Student: The target is a small secreted protein from Methylocucumis oryzae: MTMKSLFAFLTLLFSINFAYAVGEPMNENFTDLINAATQSVELGKQGNSEGFLTSVDAALDVVKEQKMKGDSPKLQRVSTKLKNAKKLGKEGKLSEATVAVEEALAVIK

The starting nanobody is: QVQLVESGGGSVQAGGSLRLSCAASGSTFRVYSMGWYRQAPGKQRELVAAISSNGRTKYADFVKGRFTISRDNAKNTVYLQMNSLKPEDTAVYYCKASLGPIDLDGVLFDYWGQGTQVTVSS

Structure prediction before any mutation:
């Protein structure tokens, strides 16, 4: 678990110095979040409903882990959009679900 | 950027047991689906077992209850317990990690280990 400890240390240092400079702390979990969400968009565009939901769940798990380290308005907005995407995907509305993930990606950036 | 390193392979007599390990580094292991594939010489790589991030498992038909996949998220490690080994199980065994379905080709973020040899003698 050295990655979590190192990450918490770096986040604290950057938060002190960069909080007033705008932007979120640098975070490896944002890389996994972007990757999982991107994969779900690609699978959604391919019509693969089960694959889409698998990748959305991975993205939601990354958000959940990050919230345990410290929640933020950005993480709350991303979480809401991904949960909506999951709901839409389960309802068979794959195209709308895919757009909801694209909106979540836009919030991260 | 997930790096996967398999271990625990080797030679064993038919009917014996081996336990394979796959250690992951580089990213948060907990969010990945994990799986074991195998490839015998001259054959296509085939799925052996998969385990999702929340612990749901899937096995190939040829496993027939002989193998058990498990994961230890605290150690960033996935295991394959192989019992009642047969000569037909002789292959290189590969660990796979994915942010999507483990058994789907062409997924954007799949990672593979280098493999570990399992040899089962008659």
């Amino acid at each position: 678990m050295t990655m979590k400890s190192l990450f918490a240390f770096l986040t604290l240092l950057f938060s002190i110095n960069f909080a007033y400079a705008v932007g979120e702390p640098m975070n490896e979990n944002f890389t996994d979040l972007i990757n999982a969400a991107t994969q779900s968009v690609e699978l959604g565009k391919q019509g693969n409903s089960e694959g889409f939901l698998t990748s959305v769940d991975a993205a939601l798990d990354v958000v959940k882990e990050q919230k345990m380290k410290g929640d933020s308005p950005k993480l709350q907005r991303v979480s809401t959009k991904l949960k909506n995407a999951k709901k839409l995907g389960k309802e068979g509305k794959l195209s709308e679900a895919t757009v909801a993930v694209e909106e979540a990606l836009a919030v991260i950036k | 950027q997930v790096q996967l390193v398999e271990s625990g392979g080797g030679s064993v007599q038919a009917g014996g047991s081996l336990r394979l390990s796959c250690a992951a580094s580089g990213s948060t292991f907990r969010v990945y689906s994990m799986g074991w594939y195998r490839q015998a010489p001259g054959k296509q790589r085939e799925l052996v077992a998969a385990i999702s991030s929340n612990g749901r498992t899937k096995y190939a038909d040829f496993v027939k209850g002989r193998f058990t996949i498990s994961r230890d998220n605290a150690k960033n490690t996935v295991y394959l317990q192989m019992n009642s080994l047969k000569p037909e199980d002789t292959a290189v065994y590969y660990c796979k990690a994915s942010l999507g379905p483990i058994d789907l080709d062409g997924v954007l973020f799949d990672y593979w280990g280098q493999g570990t040899q399992v040899t089962v003698s008659s």

Where do they meet?

Tutor: On the target's helices. The structures and outcomes here are all computed, with nothing measured in an experiment. Numbering runs sequentially along each chain, without an antibody scheme.

In the nanobody's CDR1 loop, Thr28 and Tyr32 hydrogen-bond to target Asp32, while Arg30 forms a salt bridge with target Glu65. In CDR3, Leu99, Leu108 and Phe109 cover the target's stretch from Asn35 to Glu42.

Student: The first trial gives the nanobody asparagine in place of Ser27, lysine in place of Ser53 and asparagine in place of Phe109. What happens?

Tutor: The serines graze target Asp32 and Asp61, respectively. Phe109 rests against target Asn35 and Thr38, with a backbone hydrogen bond to Gln39. The set is predicted to weaken binding greatly. No reliable pose emerges; losing the ring's broad surface is one possible cause.

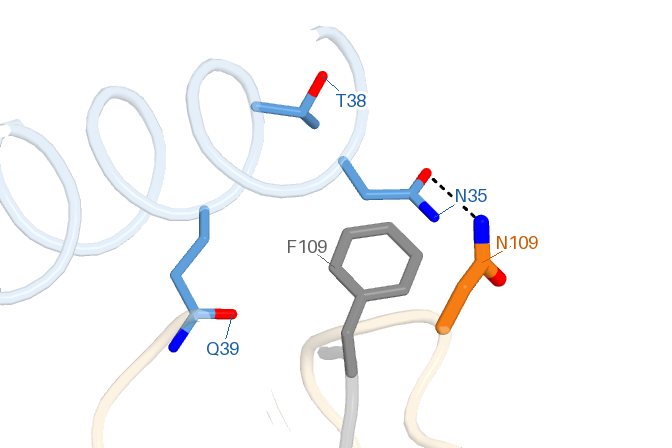
Asparagine in place of Phe109 near target Asn35, Thr38 and Gln39, with the old side chain gray, the new orange and target residues blue. Each close-up shows one of several predicted models, with close polar atoms joined by dashes; some don't hold up in repeat predictions, and the text doesn't count them.

Student: What about alanine in place of each of Val31, Ser53 and Val107?

Tutor: Val31 lies against target Asp61 and Val62, Ser53 brushes Asp61, and Val107 meets Gln39. These substitutions are expected to help, giving the best design so far. Ala31 settles on target Ala58, while Ala53 and Ala107 make only faint contact. Binder Thr28 gains packing with target Val62, and Leu104 with Leu43, although Arg30 loses its salt bridge. Smaller side chains may let the loops seat better.

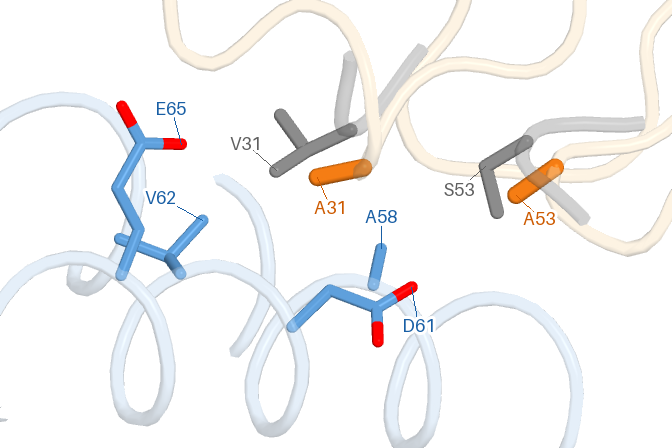
Alanine in place of Val31 and Ser53, with target Ala58, Asp61, Val62 and Glu65.

Student: And aspartate in place of Ser27, with proline in place of Ala31?

Tutor: Ser27 skims target Asp32, and Ala31 sits on target Ala58. Predicted binding is far weaker, with no dependable pose. Aspartate might repel Asp32, or proline might distort CDR1.

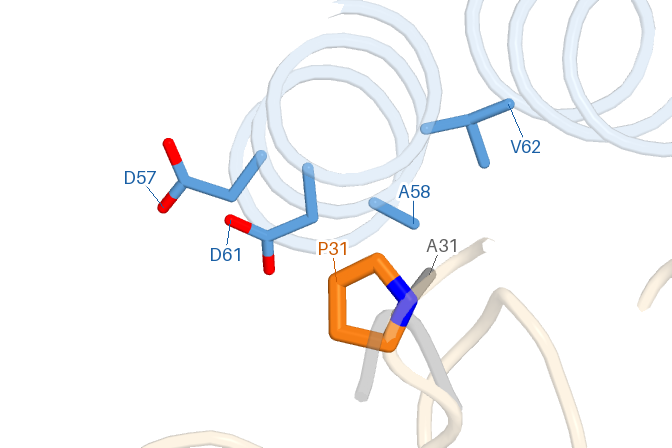
Proline in place of Ala31, overlaid on the earlier pose beside target Ala58, Asp61 and Val62.

Student: What does methionine in place of Gly100 do?

Tutor: Gly100 lightly touches target Gln39, Thr54 and Ser55. This substitution alone is expected to hurt badly. The nanobody's placement becomes uncertain, suggesting that the position lacks room for a long side chain or needs glycine's backbone freedom.

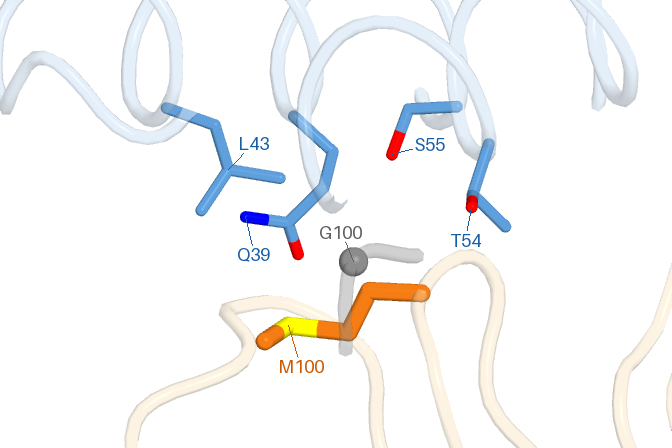
Methionine in place of Gly100, with target Gln39, Leu43, Thr54 and Ser55.

Student: How about tryptophan in place of Tyr32 and asparagine in place of Leu108?

Tutor: Tyr32 leans on and hydrogen-bonds to target Asp32. Leu108 covers target Gln39 and Glu42, with a backbone hydrogen bond to Gln39. The pair is predicted to weaken binding sharply, leaving no trustworthy pose. Losing either tyrosine's hydroxyl or leucine's nonpolar surface could be responsible.

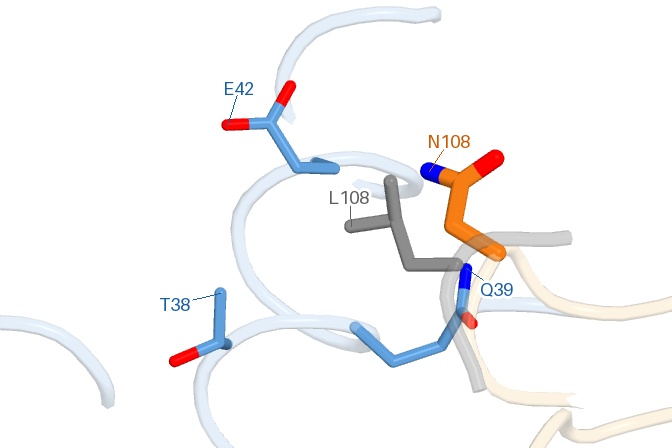
Asparagine in place of Leu108, overlaid on the earlier pose beside target Thr38, Gln39 and Glu42.

Student: And isoleucine in place of Ser27?

Tutor: Ser27 only grazes target Asp32. The substitution is predicted to strengthen binding and joins the best design so far. Ile27 touches Asp32 just as lightly, so the contacts don't explain the gain.

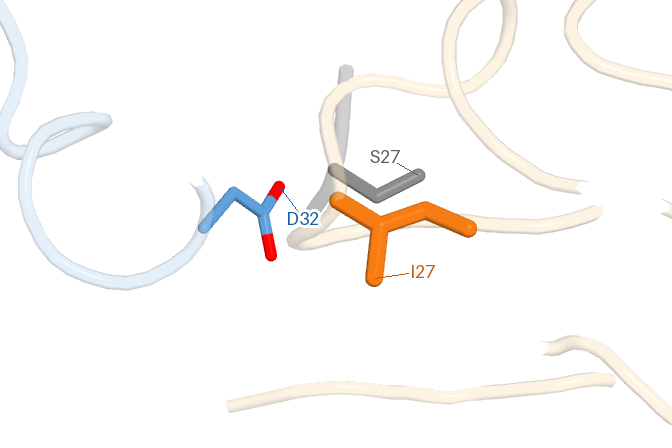
Isoleucine in place of Ser27, beside target Asp32.

Student: What about alanine in place of Leu104?

Tutor: Leu104 rests against target Leu43. Shortening it is expected to hurt, so leucine stays. Ala104 has no lasting target contact, probably because a methyl group cannot reach that hydrophobic partner.

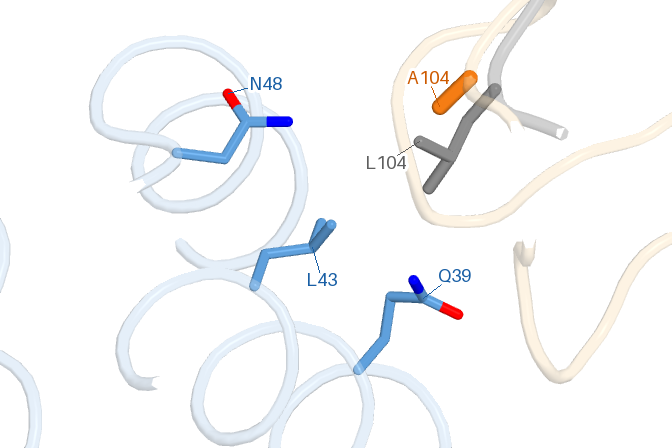
Alanine in place of Leu104, with target Gln39, Leu43 and Asn48.

Student: Next comes alanine in place of Gly100, tryptophan in place of Ala107 and tyrosine in place of Phe109.

Tutor: Gly100 brushes target Thr54 and Ser55, Ala107 skims Gln39, and Phe109 covers Asn35 and Thr38. A large loss of binding is predicted, without a reliable pose. Each substitution adds bulk, so crowding is plausible, but none can be singled out.

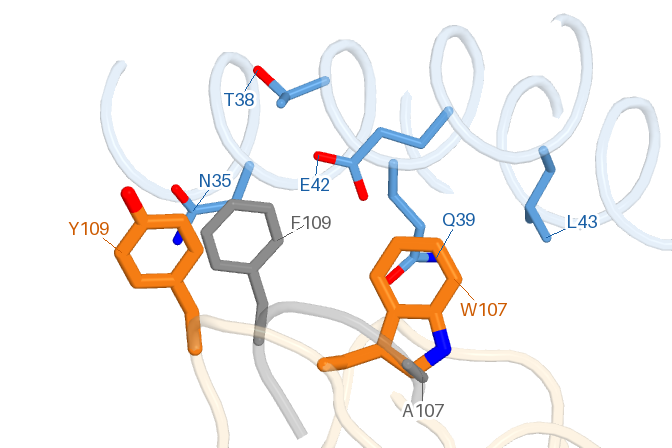
Tyrosine in place of Phe109 and tryptophan in place of Ala107, with target Asn35, Thr38, Gln39 and Glu42.

Student: What follows from serine in place of Arg30 and threonine in place of Leu108?

Tutor: In the best design so far, Arg30 again forms a salt bridge with target Glu65, while Leu108 meets Glu42 and has its backbone bond to Gln39. This trial is expected to hurt greatly. Ser30 hydrogen-bonds to Glu65, Thr108 scarcely reaches Gln39 and Glu42, and binder Thr28 loses packing against target Asp32. Giving up both charge pairing and leucine's contacts may explain the drop.

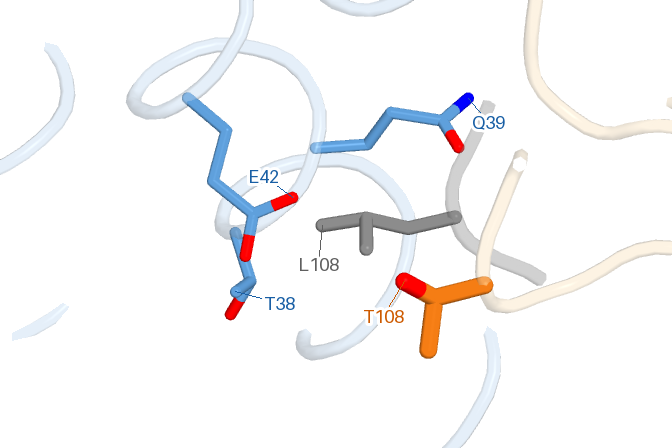
Threonine in place of Leu108, with target Thr38, Gln39 and Glu42.

Student: And aspartate in place of Ile27, leucine in place of Phe109 and glycine in place of Tyr111?

Tutor: Ile27 grazes target Asp32, Phe109 lies on Asn35 and Thr38, and Tyr111 brushes Asn35. Binding is predicted to weaken severely, and no pose is convincing. Charge repulsion near Asp32 or the removal of two aromatic rings from CDR3 could contribute.

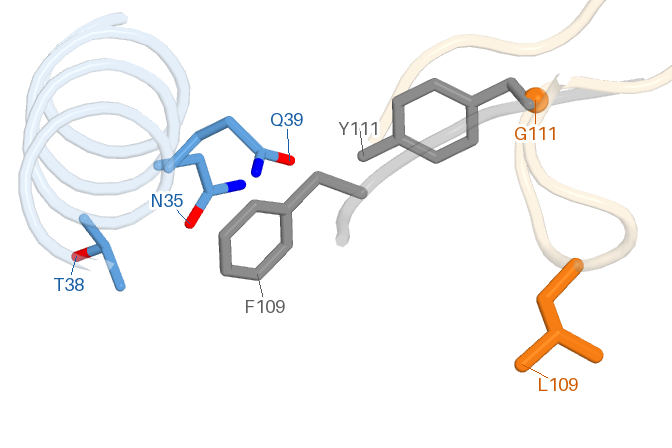
Leucine in place of Phe109 and glycine in place of Tyr111, overlaid on the earlier pose beside target Asn35, Thr38 and Gln39.

Student: How about alanine in place of Pro101 and serine in place of Asp110?

Tutor: Pro101 sits against target Gly51 and Thr54; Asp110 has no consistent target contact. The pair is expected to help and is carried forward. The pose shifts, with Ala101 still on Thr54. Binder Leu99 switches its backbone hydrogen bond from target Ser55 to Gln39 and loses packing on Ala58, while binder Leu104 leaves target Leu43. Removing proline's constraint may let CDR3 resettle, or shedding a negative charge may suit this acidic site.

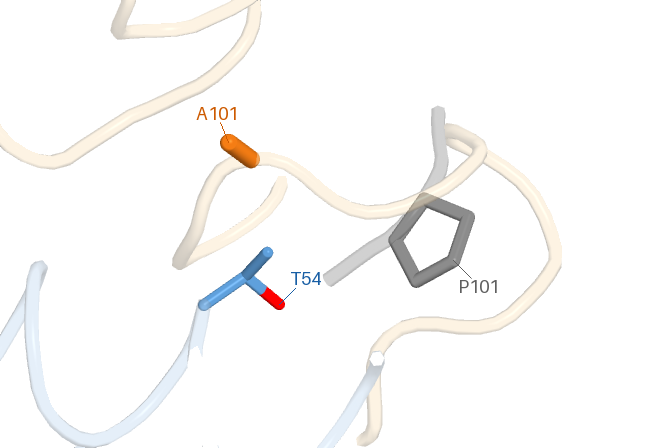
Alanine in place of Pro101 beside target Thr54, with the old binder overlaid on the new pose.

Student: What about histidine in place of Tyr32, threonine in place of Leu99 and methionine in place of Ile102?

Tutor: Tyr32 bonds to target Asp32, Leu99 covers Asn35 and Ala36, and Ile102 skims Gln39, Leu43, Gly51 and Thr54. The combination is predicted to weaken binding greatly. Thr99 keeps leucine's contacts, but His32 hardly reaches Asp32 and Met102 has no steady partner. Binder Leu108 gains packing on target Thr38, while Phe109 loses it on Gln39. The missing tyrosine hydrogen bond is a plausible cause, though not isolated here.

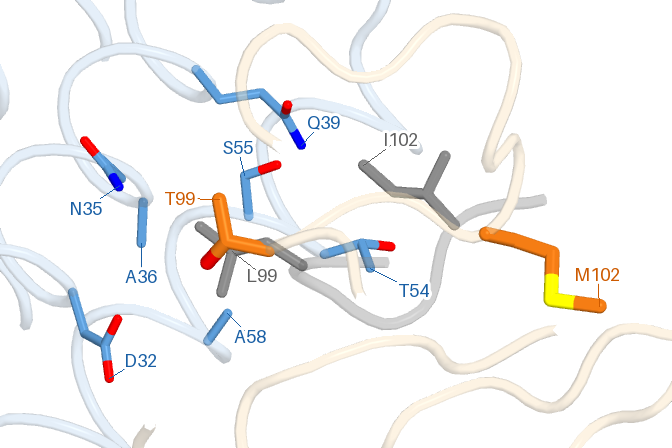
Threonine in place of Leu99 and methionine in place of Ile102, with target Asn35, Ala36, Gln39 and Thr54.

Student: And leucine in place of Ala31, with threonine in place of Leu99?

Tutor: Ala31 meets target Ala58, while Leu99 meets Asn35 and Ala36 and has its backbone bond to Gln39. Expected binding falls steeply, with no dependable pose. Since Thr99 keeps its contacts in the previous trial, crowding by Leu31 is a reasonable suspicion.

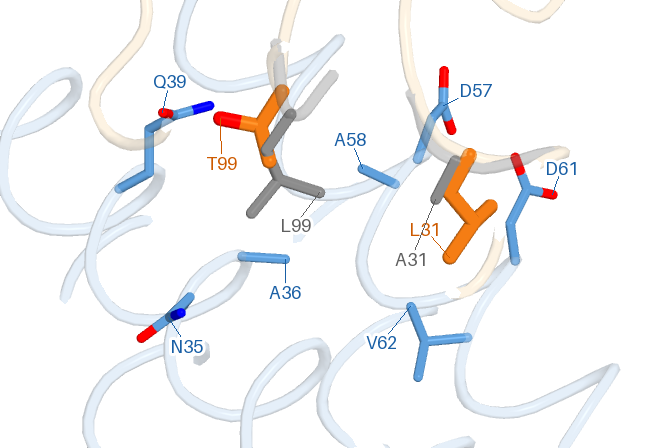
Threonine in place of Leu99 and leucine in place of Ala31, overlaid on the earlier pose beside target Asn35, Ala36, Ala58 and Val62.

Student: Next is asparagine in place of Ile27, methionine in place of Leu99 and isoleucine in place of Leu108.

Tutor: Ile27 brushes target Asp32, Leu99 rests on Asn35 and Ala36, and Leu108 on Gln39 and Glu42. These substitutions are expected to hurt badly, and the pose is unresolved. Both leucine replacements remain hydrophobic, so shape may matter, although losing Ile27 could also contribute.

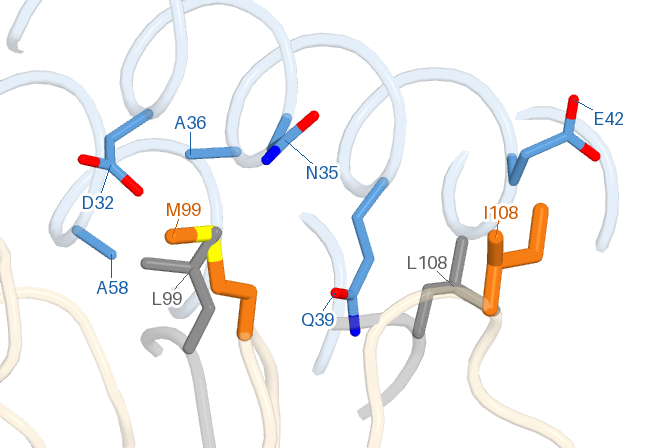
Methionine in place of Leu99 and isoleucine in place of Leu108, with target Asn35, Ala36, Gln39 and Glu42.

Student: What does aspartate in place of Tyr32 do?

Tutor: Tyr32 supplies packing and a hydrogen bond to target Asp32. This one substitution is predicted to weaken binding drastically. No reliable pose remains, probably because a hydrogen-bond donor gives way to a negative charge facing another.

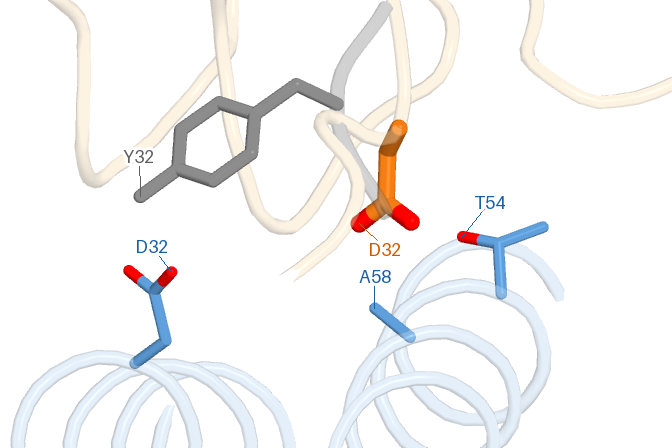
Aspartate in place of Tyr32, overlaid on the earlier pose beside target Asp32, Thr54 and Ala58.

Student: And phenylalanine in place of Ile102, valine in place of Leu108 and threonine in place of Phe109?

Tutor: Ile102 touches the target lightly, Leu108 covers target Gln39 and Glu42, and Phe109 now lies on Asn35 and Gln39. The prediction is much weaker binding. Phe102 finds no stable contact, Val108 keeps only the backbone bond to Gln39, and Thr109 just grazes its partners. The shorter side chains probably leave the helix poorly covered.

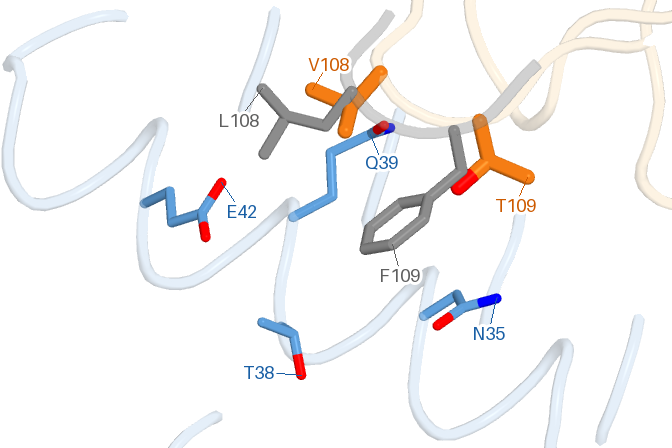
Valine in place of Leu108 and threonine in place of Phe109, with target Asn35, Thr38, Gln39 and Glu42.

Student: Which design is best overall?

Tutor: The one from trial 11, carrying Ile27, Ala31, Ala53, Ala101, Ala107 and Ser110. Its interface is modelled with confidence, and it is predicted to bind far better than the start: QVQLVESGGGSVQAGGSLRLSCAASGITFRAYSMGWYRQAPGKQRELVAAISANGRTKYADFVKGRFTISRDNAKNTVYLQMNSLKPEDTAVYYCKASLGAIDLDGALFSYWGQGTQVTVSS

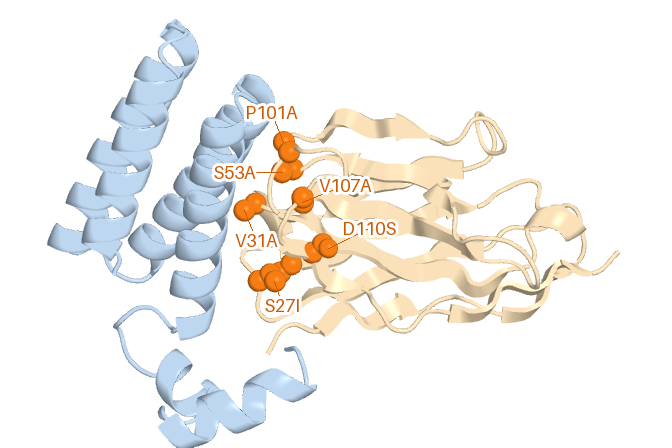
The final complex, with the target pale blue, the binder pale orange and side chains that differ from the start as orange spheres.

Student: What does this target want from a binder?

Tutor: In CDR1, the predictions favor hydrogen-bond donors, Thr28 and Tyr32, facing target Asp32. In CDR3, they favor large nonpolar side chains, Leu99, Leu108 and Phe109, along target Asn35 to Glu42, with backbone hydrogen bonds to Gln39.

Around these anchors, they favor isoleucine at binder position 27 and glycine at 100. Alanines at 31, 53, 101 and 107 and serine at 110 are favored as groups, and the evidence for the three CDR3 anchors also comes from combined substitutions. Leu104 is favored over alanine before the pose shifts. Arg30 ends near the like charge of target Lys64, so its role is uncertain.

The predictions argue against acidic side chains near target Asp32, extra bulk at binder position 100 and probably 31, and smaller or more polar replacements for the CDR3 anchors.